# Side-chain substitutions in a minibinder against 8-oxo-dGTP diphosphatase

Target, 8-oxo-dGTP diphosphatase: MDEKIHYVVATGIVIKDGKYLIAKRADYEKAFPGLWTVPGGKLEQKDYKNRKHDTDAGQWYNVVEDLLRREVMEEVGLEMDKINYLASLTFVRPDGIPSLVLSMFAEYKSGEVKLGEGLTEYAWVTLEDAKNYKLIQGIYEELEMLDKSLKGKKIGEWGKEEK

Starting minibinder: MSFIEKLKQVKNQEELIELLEELAKNSPITGFSEDMLDELKDLLKNNPGDEEVFQKVYDYLMDVMENFIY

Co-folded model of the target and the binder:
């Protein structure tokens, strides 16, 4: 496999009134069954290939943002306001293919939560509430980074939760 | 070596159980449920020499690894 090829994933933390949306993966899901996550999805060529190019040079802009808006609508039924970058990470999947995850966030814009296939519960949580949920590893620390930003601290780089 | 490469090299029940134990140790990274992995180990141990059970466990692991969400 070419050493430069990665899957690309976007995830989105939706903020409403100082709380963060989390959702529980169904027990029948193959990966991370029953764990709490934020909405997101993998980029596929079909997400942009059939769109008109944004430039005469054959480029598509805002592909990650458009993917995330679609996935958030499909998975939790919400519209987001402006999407912002929070953090990124890579890891090697169990199948040996590397993945780049772009962790994004946005304020809630509209809609009522309506869970899509694969999700069975949702909650709007403060950072403190989130400690009571079995989140996929890394998500709590991302919520913590974002929470500090909303309280007037600058968004830094991702750090492990160490005590 | 990736977990899917390890799975493809598994030749017998003992090796499959060892892989299930390794997956359980790495469950936060691999996305496998520890409870499900324990059930699969018990299924193999309770059905020694059953090739259909072996193949079902093998196929389940392959499917989860190939359908990883990240």
């Amino acid at each position: 496999m070419d050493e430069k090829i990665h899957y690309v994933v976007a995830t989105g933390i939706v903020i409403k009134d100082g709380k963060y949306l989390i959702a529980k993966r169904a027990d029948y899901e193959k990966a991370f069954p029953g764990l709490w996550t934020v909405p997101g999805g993998k980029l596929e060529q079909k997400d942009y290939k059939n769109r008109k190019h944004d430039t005469d040079a054959g480029q598509w802009y805002n592909v990650v943002e458009d993917l995330l808006r679609r996935e958030v609508m499909e998975e939790v039924g919400l519209e987001m306001d402006k999407i912002n970058y929070l953090a990124s990470l890579t890891f090697v999947r169990p199948d040996g293919i590397p993945s780049l995850v772009l962790s994004m966030f946005a304020e809630y814009k509209s809609g009522e939560v309506k869970l899509g296939e694969g999700l069975t519960e949702y909650a709007w949580v403060t950072l403190e509430d989130a400690k009571n949920y079995k989140l996929i590893q890394g998500i709590y620390e991302e919520l913590e980074m974002l929470d500090k930003s909303l309280k007037g601290k600058k968004i830094g780089e991702w750090g492990k939760e160490e005590k | 070596m990736s977990f899917i490469e390890k799975l493809k090299q598994v030749k017998n029940q003992e090796e499959l159980i060892e892989l299930l134990e390794e997956l359980a140790k790495n469950s936060p990274i691999t996305g496998f449920s520890e409870d499900m992995l324990d059930e699969l180990k018990d299924l193999l141990k309770n059905n020694p020499g059953d090739e259909e059970v072996f193949q079902k466990v093998y196929d389940y692991l392959m499917d989860v690894m190939e359908n990883f969400i990240y």

All structures here are computed, and every effect on binding is a prediction drawn from them, not a measurement.

1. Ile4Leu/Tyr70Phe alters the binder's first helix and its last residue. The starting design has no reliable placement on the target, so neither old residue has assignable contacts. The variant is predicted to perform better than the start and becomes the best design so far. Leu4 lies against the target's Asp95 and forms a backbone-to-backbone hydrogen bond with Pro94. Phe70 settles among the target's Phe32, Phe91 and Ile136, with a backbone hydrogen bond to Arg93. This nonpolar patch may suit a ring without a hydroxyl, though neither substitution is tested alone.

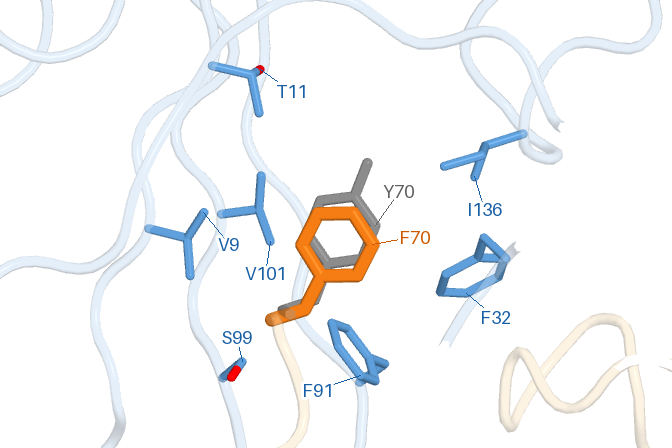
Tyr70Phe near the target's Phe32, Phe91 and Ile136, with the old side chain gray, the new one orange and target residues blue. Here and below, any dashes link polar atoms that lie close in one sampled model; a bond that most other predictions lack is treated as absent in the text.

2. Gly31Phe/Phe68Leu/Ile69Trp changes loop residues. Gly31 pairs its backbone with that of the target's Phe32. Phe68 contacts the target's Phe32, Phe91, Arg93 and Pro94, and Ile69 its Arg25 and Phe32; both make backbone hydrogen bonds to Lys42, and Phe68 also to Arg93. The predicted effect on binding is destabilizing, and the variant is set aside. It has no dependable pose. Losing a well-surrounded ring or crowding either loop could be responsible.

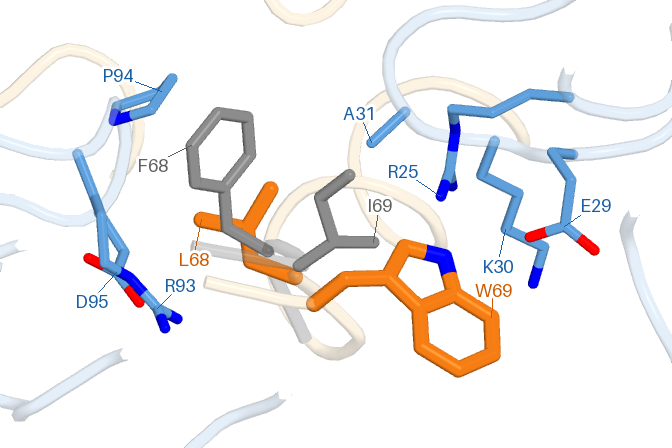
Phe68Leu and Ile69Trp near the target's Arg25, Ala31, Arg93 and Pro94.

3. Ile69Pro replaces the tail residue that rests against the target's Arg25 and Phe32. With proline in place, the target is predicted to be engaged better than by the best design so far, and the substitution is kept. Pro69 contacts the target's Ala31 and Phe32 and retains the backbone hydrogen bond to Lys42. Its ring restricts the backbone, which may hold the neighboring phenylalanines ready for binding.

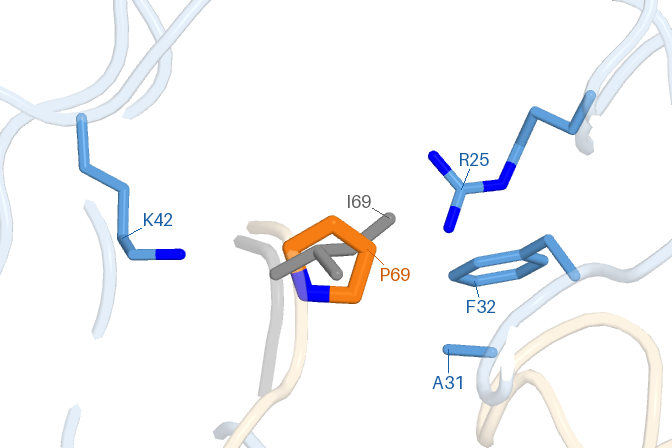
Ile69Pro beside the target's Arg25, Ala31, Phe32 and Lys42.

4. Pro28Ala/Val64Ala/Met65Phe alters the second and fourth helices. Pro28 grazes the target's Phe32 and Gln137, Val64 contacts its Lys30 and Ala31, and Met65 its Pro94. This variant is predicted to outperform the best design so far and replaces it. Ala28 only brushes Gln137, Ala64 keeps Lys30, and Phe65 keeps Pro94. The binder's Phe32 and Tyr60 now reach the target's Lys30, the former also Ala31, while the binder's Ser33 leaves the target's Pro33. Aromatic rings pair well with proline and alanine favors helices, so several substitutions may contribute.

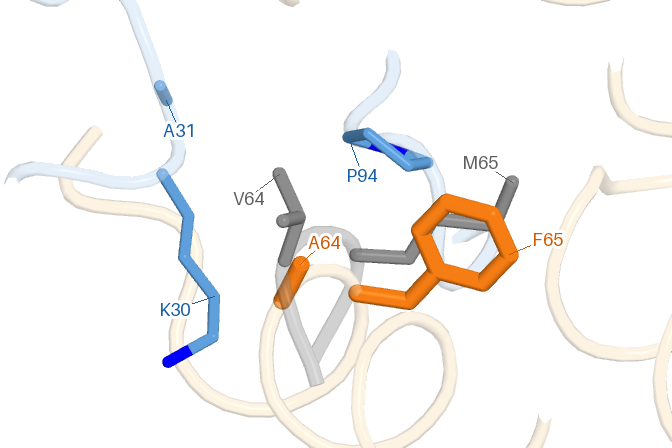
Met65Phe and Val64Ala with the target's Lys30, Ala31 and Pro94.

5. Leu4Trp/Glu66Gln/Phe70Met involves Leu4, at the target's Pro94 and Asp95; Glu66, with a backbone hydrogen bond to its Arg93; and Phe70, in the nonpolar patch. The change is modeled as strongly destabilizing for binding and is discarded. Trp4 and Gln66 keep the old contacts, but Met70 loses the target's Ile136 and Arg93, and the binder's Phe3 loses its backbone bond to Pro94. Both ends of the binder seem to loosen, with no single cause isolated.

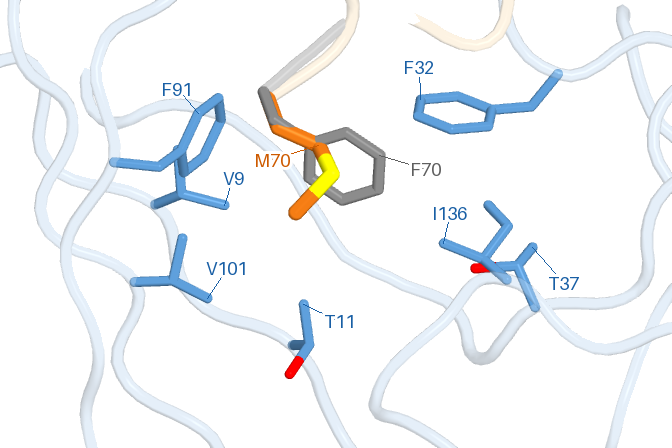
Phe70Met among the target's Phe32, Phe91 and Ile136.

6. Ser2Ile changes a loop residue that skims the target's Pro94, Asp95 and Gly96. The target is predicted to be engaged less well than by the best design so far, so serine stays. Ile2 rests against Gly96 alone. A branched hydrocarbon may be a poor neighbor for this acidic turn.

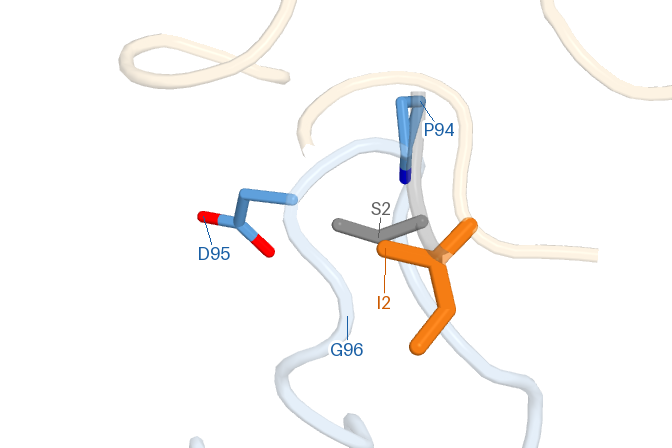
Ser2Ile beside the target's Pro94, Asp95 and Gly96.

7. Leu4Tyr/Phe32Gln/Pro69Phe replaces Leu4, at the target's Pro94 and Asp95; the binder's Phe32, against the target's Lys30, Ala31 and Pro94; and Pro69, against its Arg25, Ala31 and Phe32. The variant is expected to perform far worse than the best design so far and is dropped. No trustworthy placement emerges. As in trial 2, a bulky ring at position 69 accompanies loss of the pose, but again other substitutions are present.

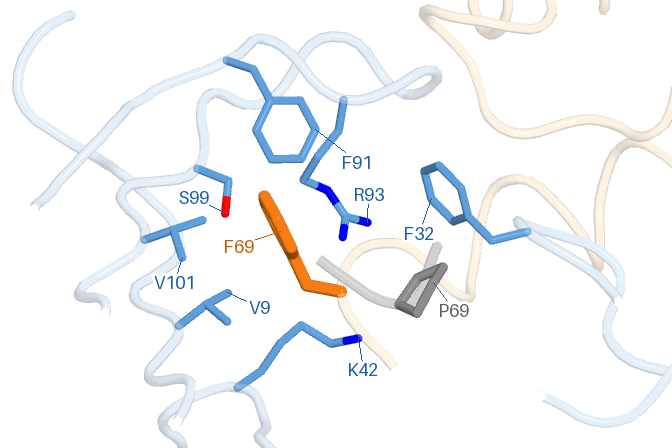
Pro69Phe, with the variant overlaid on the earlier design's pose, near the target's Phe32, Lys42, Phe91 and Arg93.

8. Thr30Leu/Phe70Val changes Thr30, in the second helix and marginally touching the target's Ala31 and Phe32, along with Phe70 in the nonpolar patch. The predicted effect on binding is about neutral, and the design stays as it was. Leu30 adds glancing contacts with the target's Phe91, Val92 and Pro94. Val70 gives up the nonpolar contacts but makes backbone hydrogen bonds to Arg93 and Ser99, while the binder's Pro69 leaves Arg25. Gains and losses may cancel.

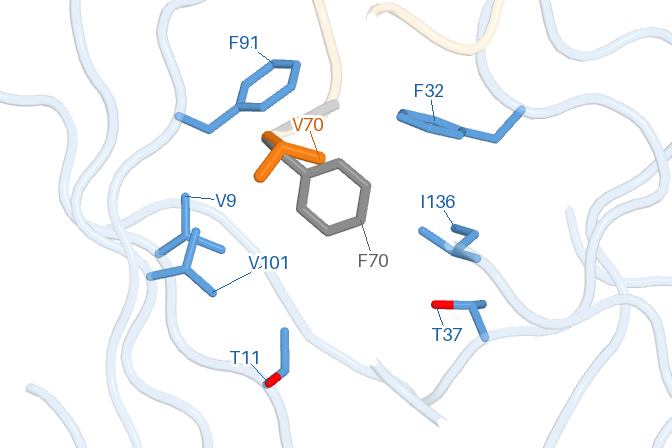
Phe70Val near the target's Val9, Phe32, Phe91 and Ile136.

9. Pro69Asp puts a charge where proline meets the target's Arg25, Ala31 and Phe32 and bonds through the backbone to Lys42. Predicted engagement is worse than with the best design so far, and proline is retained. Asp69 forms a salt bridge with Lys42 and a backbone hydrogen bond to Arg25, but sits near the target's like-charged Glu29. The binder's Ile29 and Thr30 move onto Pro94, Thr30 takes over Gly31's backbone bond, and the binder's Phe32 leaves the target's Lys30 and Ala31. Repulsion and lost rigidity plausibly outweigh the salt bridge.

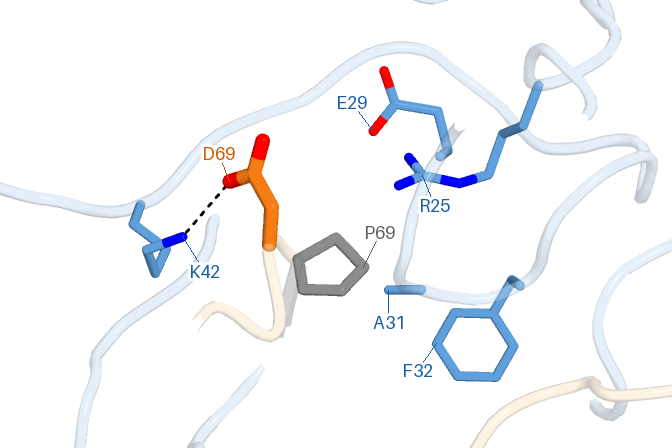
Pro69Asp among the target's Arg25, Glu29 and Lys42.

10. Ala28Asn/Phe70Ile alters a residue just reaching the target's Gln137 and the ring that meets its Phe32, Phe91 and Ile136. The variant is predicted to perform on par with the best design so far and is not adopted. Asn28 remains peripheral, while Ile70 contacts the target's Val9 and Phe91 and makes a backbone hydrogen bond to Ser99. Together with trial 8, this suggests that position 70 need not be aromatic.

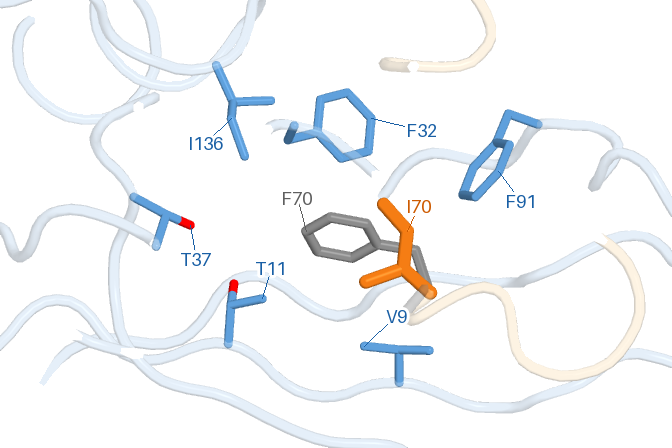
Phe70Ile near the target's Val9, Phe32 and Phe91.

11. Ser27Thr/Met36Thr changes residues in the second and third helices, neither in lasting contact with the target. The pair is predicted to stabilize binding and is carried forward. Thr27 just brushes the target's Phe32, and Thr36 stays clear. The binder's Phe32 loses its close contact with the target's Lys30 and Ala31, and Pro69 leaves Arg25. The contacts do not explain the gain.

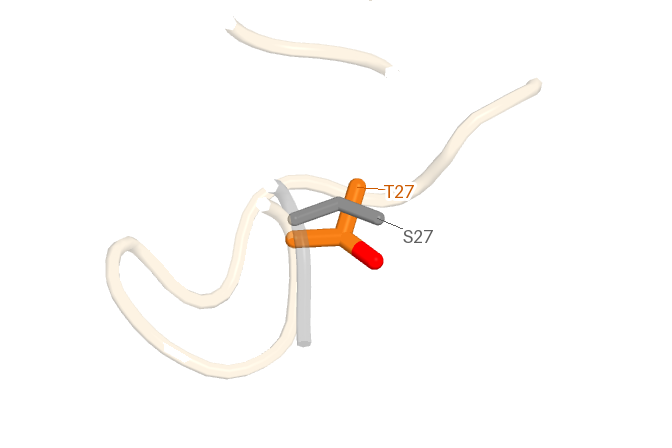
Ser27Thr, with no target residue near enough to be drawn.

12. Leu4Tyr, now alone, replaces the leucine at the target's Pro94 and Asp95. With tyrosine in place, the target is predicted to be engaged worse than by the best design so far, so leucine remains. Tyr4 keeps the same contacts, but the binder's Glu66 loses its backbone hydrogen bond to the target's Arg93. The larger side chain may shift the binder slightly.

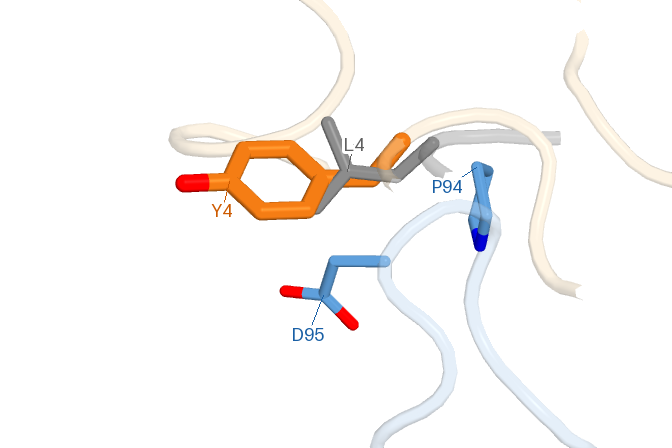
Leu4Tyr beside the target's Pro94 and Asp95.

13. Phe32Leu/Leu40Phe/Glu66Arg changes the binder's Phe32, now only grazing the target's Lys30; Leu40, in the third helix without steady target contact; and Glu66, bonded through the backbone to the target's Arg93. The variant is predicted to perform better than the best design so far and takes its place. Each position keeps its contacts, which therefore offer no explanation. Arginine might suit the target's nearby Asp95 better than glutamate does, but no salt bridge appears, and the substitutions are not separated.

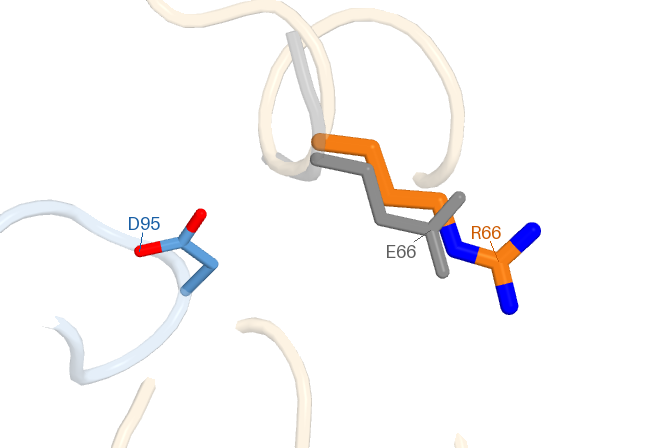
Glu66Arg near the target's Asp95.

14. Leu4Arg/Ile29Phe/Tyr60Glu replaces Leu4, at the target's Pro94 and Asp95; Ile29, in the second helix and skimming its Phe32 and Pro94; and Tyr60, in the fourth helix against its Lys30. The computed effect on binding is strongly destabilizing, and none is kept. Arg4 preserves the old contacts, Phe29 meets the target's Val92 and Pro94, Glu60 forms a salt bridge with Lys30, and Phe70 gains a backbone bond to Ser99. However, the binder's Ser2, Phe3 and Phe68 lose contact with the target's Asp95, Pro94 and Ala31, respectively. The new interactions may displace better ones.

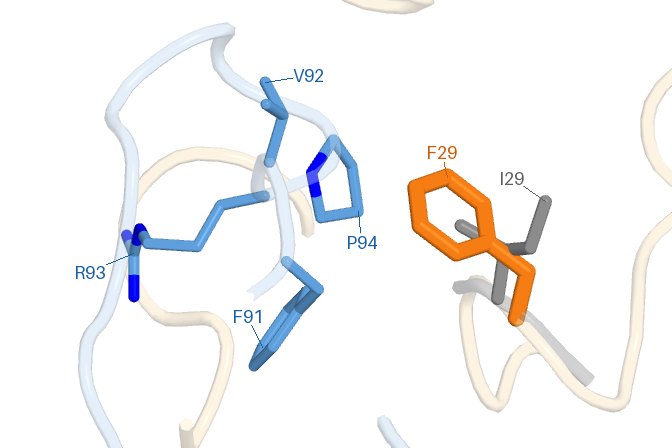
Ile29Phe near the target's Phe91, Val92, Arg93 and Pro94.

15. Ile29Ser/Leu32Glu/Tyr60Trp alters Ile29, lightly touching the target's Phe32 and Pro94, and Leu32 and Tyr60, which respectively graze and rest against its Lys30. Predicted engagement is far worse than with the best design so far, and the variant is dropped. Its placement is uncertain. Making two hydrophobic residues polar may unsettle the binder's own structure, though the tryptophan could also contribute.

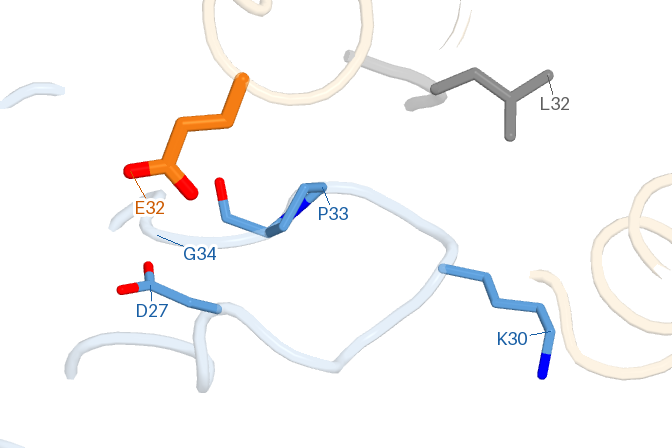
Leu32Glu, with the variant overlaid on the earlier design's pose, near the target's Asp27, Lys30 and Pro33.

16. Phe65Val removes the fourth-helix ring that lies against the target's Pro94. The variant is predicted to perform far worse than the best design so far, so phenylalanine stays. Val65 touches the target's Pro94 and Asp95, Pro69 regains Arg25, and Phe70 adds a backbone bond to Ser99. Yet the binder's Ser2 leaves Asp95, Phe68 leaves Ala31, and Arg66 loses its bond to Arg93. Valine, small and ill-suited to helices, probably cannot brace this region as the ring does.

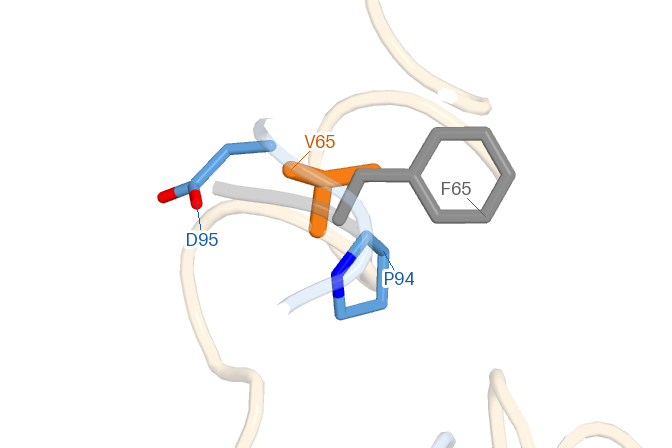
Phe65Val beside the target's Pro94 and Asp95.

17. Ala64Gly/Arg66Tyr changes fourth-helix residues that respectively contact the target's Lys30 and bond through the backbone to its Arg93. The predicted effect on binding is destabilizing, and the pair is not kept. Gly64 hardly reaches Lys30, while Tyr66 preserves the backbone bond. A more flexible helix or the lost positive charge could account for the decline.

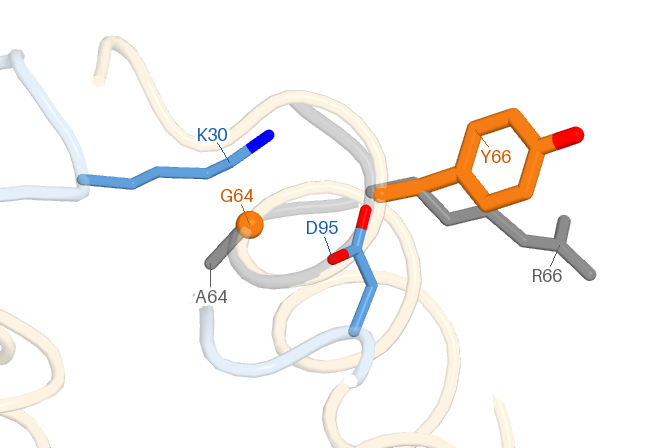
Arg66Tyr and Ala64Gly with the target's Lys30 and Asp95.

The best design overall comes from trial 13 and combines the substitutions of trials 1, 3, 4, 11 and 13. It is predicted to bind far better than the start, with a confidently modeled interface.

Final minibinder: MSFLEKLKQVKNQEELIELLEELAKNTAITGLSEDTLDEFKDLLKNNPGDEEVFQKVYDYLMDAFRNFPF

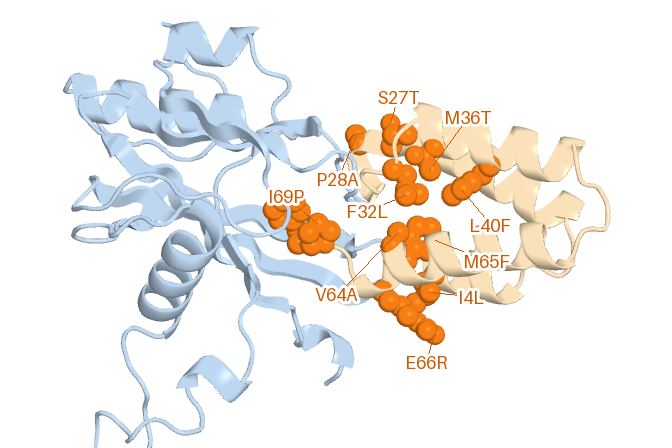
The final complex, with the target pale blue, the binder pale orange and side chains that differ from the start shown as orange spheres.

The predictions favor a binder whose Phe68–Pro69–Phe70 tail covers the target's Ala31, Phe32, Phe91 and Ile136 and makes backbone hydrogen bonds to its Lys42 and Arg93. Position 68 is a widely engaged aromatic, although never varied alone. Position 69 favors compact, rigid proline over isoleucine or aspartate. Position 70 carries phenylalanine, with valine and isoleucine tolerated in the combinations tried.

At the target's Pro94–Asp95 turn, the predictions favor a large ring at binder position 65, a small polar residue at 2, leucine at 4, and backbone hydrogen bonds from Phe3 and Leu4. The binder's Tyr60, Ala64 and salt-bridging Asp63 surround the target's Lys30, while Gly31 pairs with the backbone of the target's Phe32.

The clearest substitutions to avoid, each predicted to weaken binding on its own, are valine at 65, aspartate at 69, isoleucine at 2 and tyrosine at 4. Bulky rings at 69 and polar residues at 32 are suspect only from combined changes. A new salt bridge is no guarantee of predicted gain when it comes with the loss of established contacts.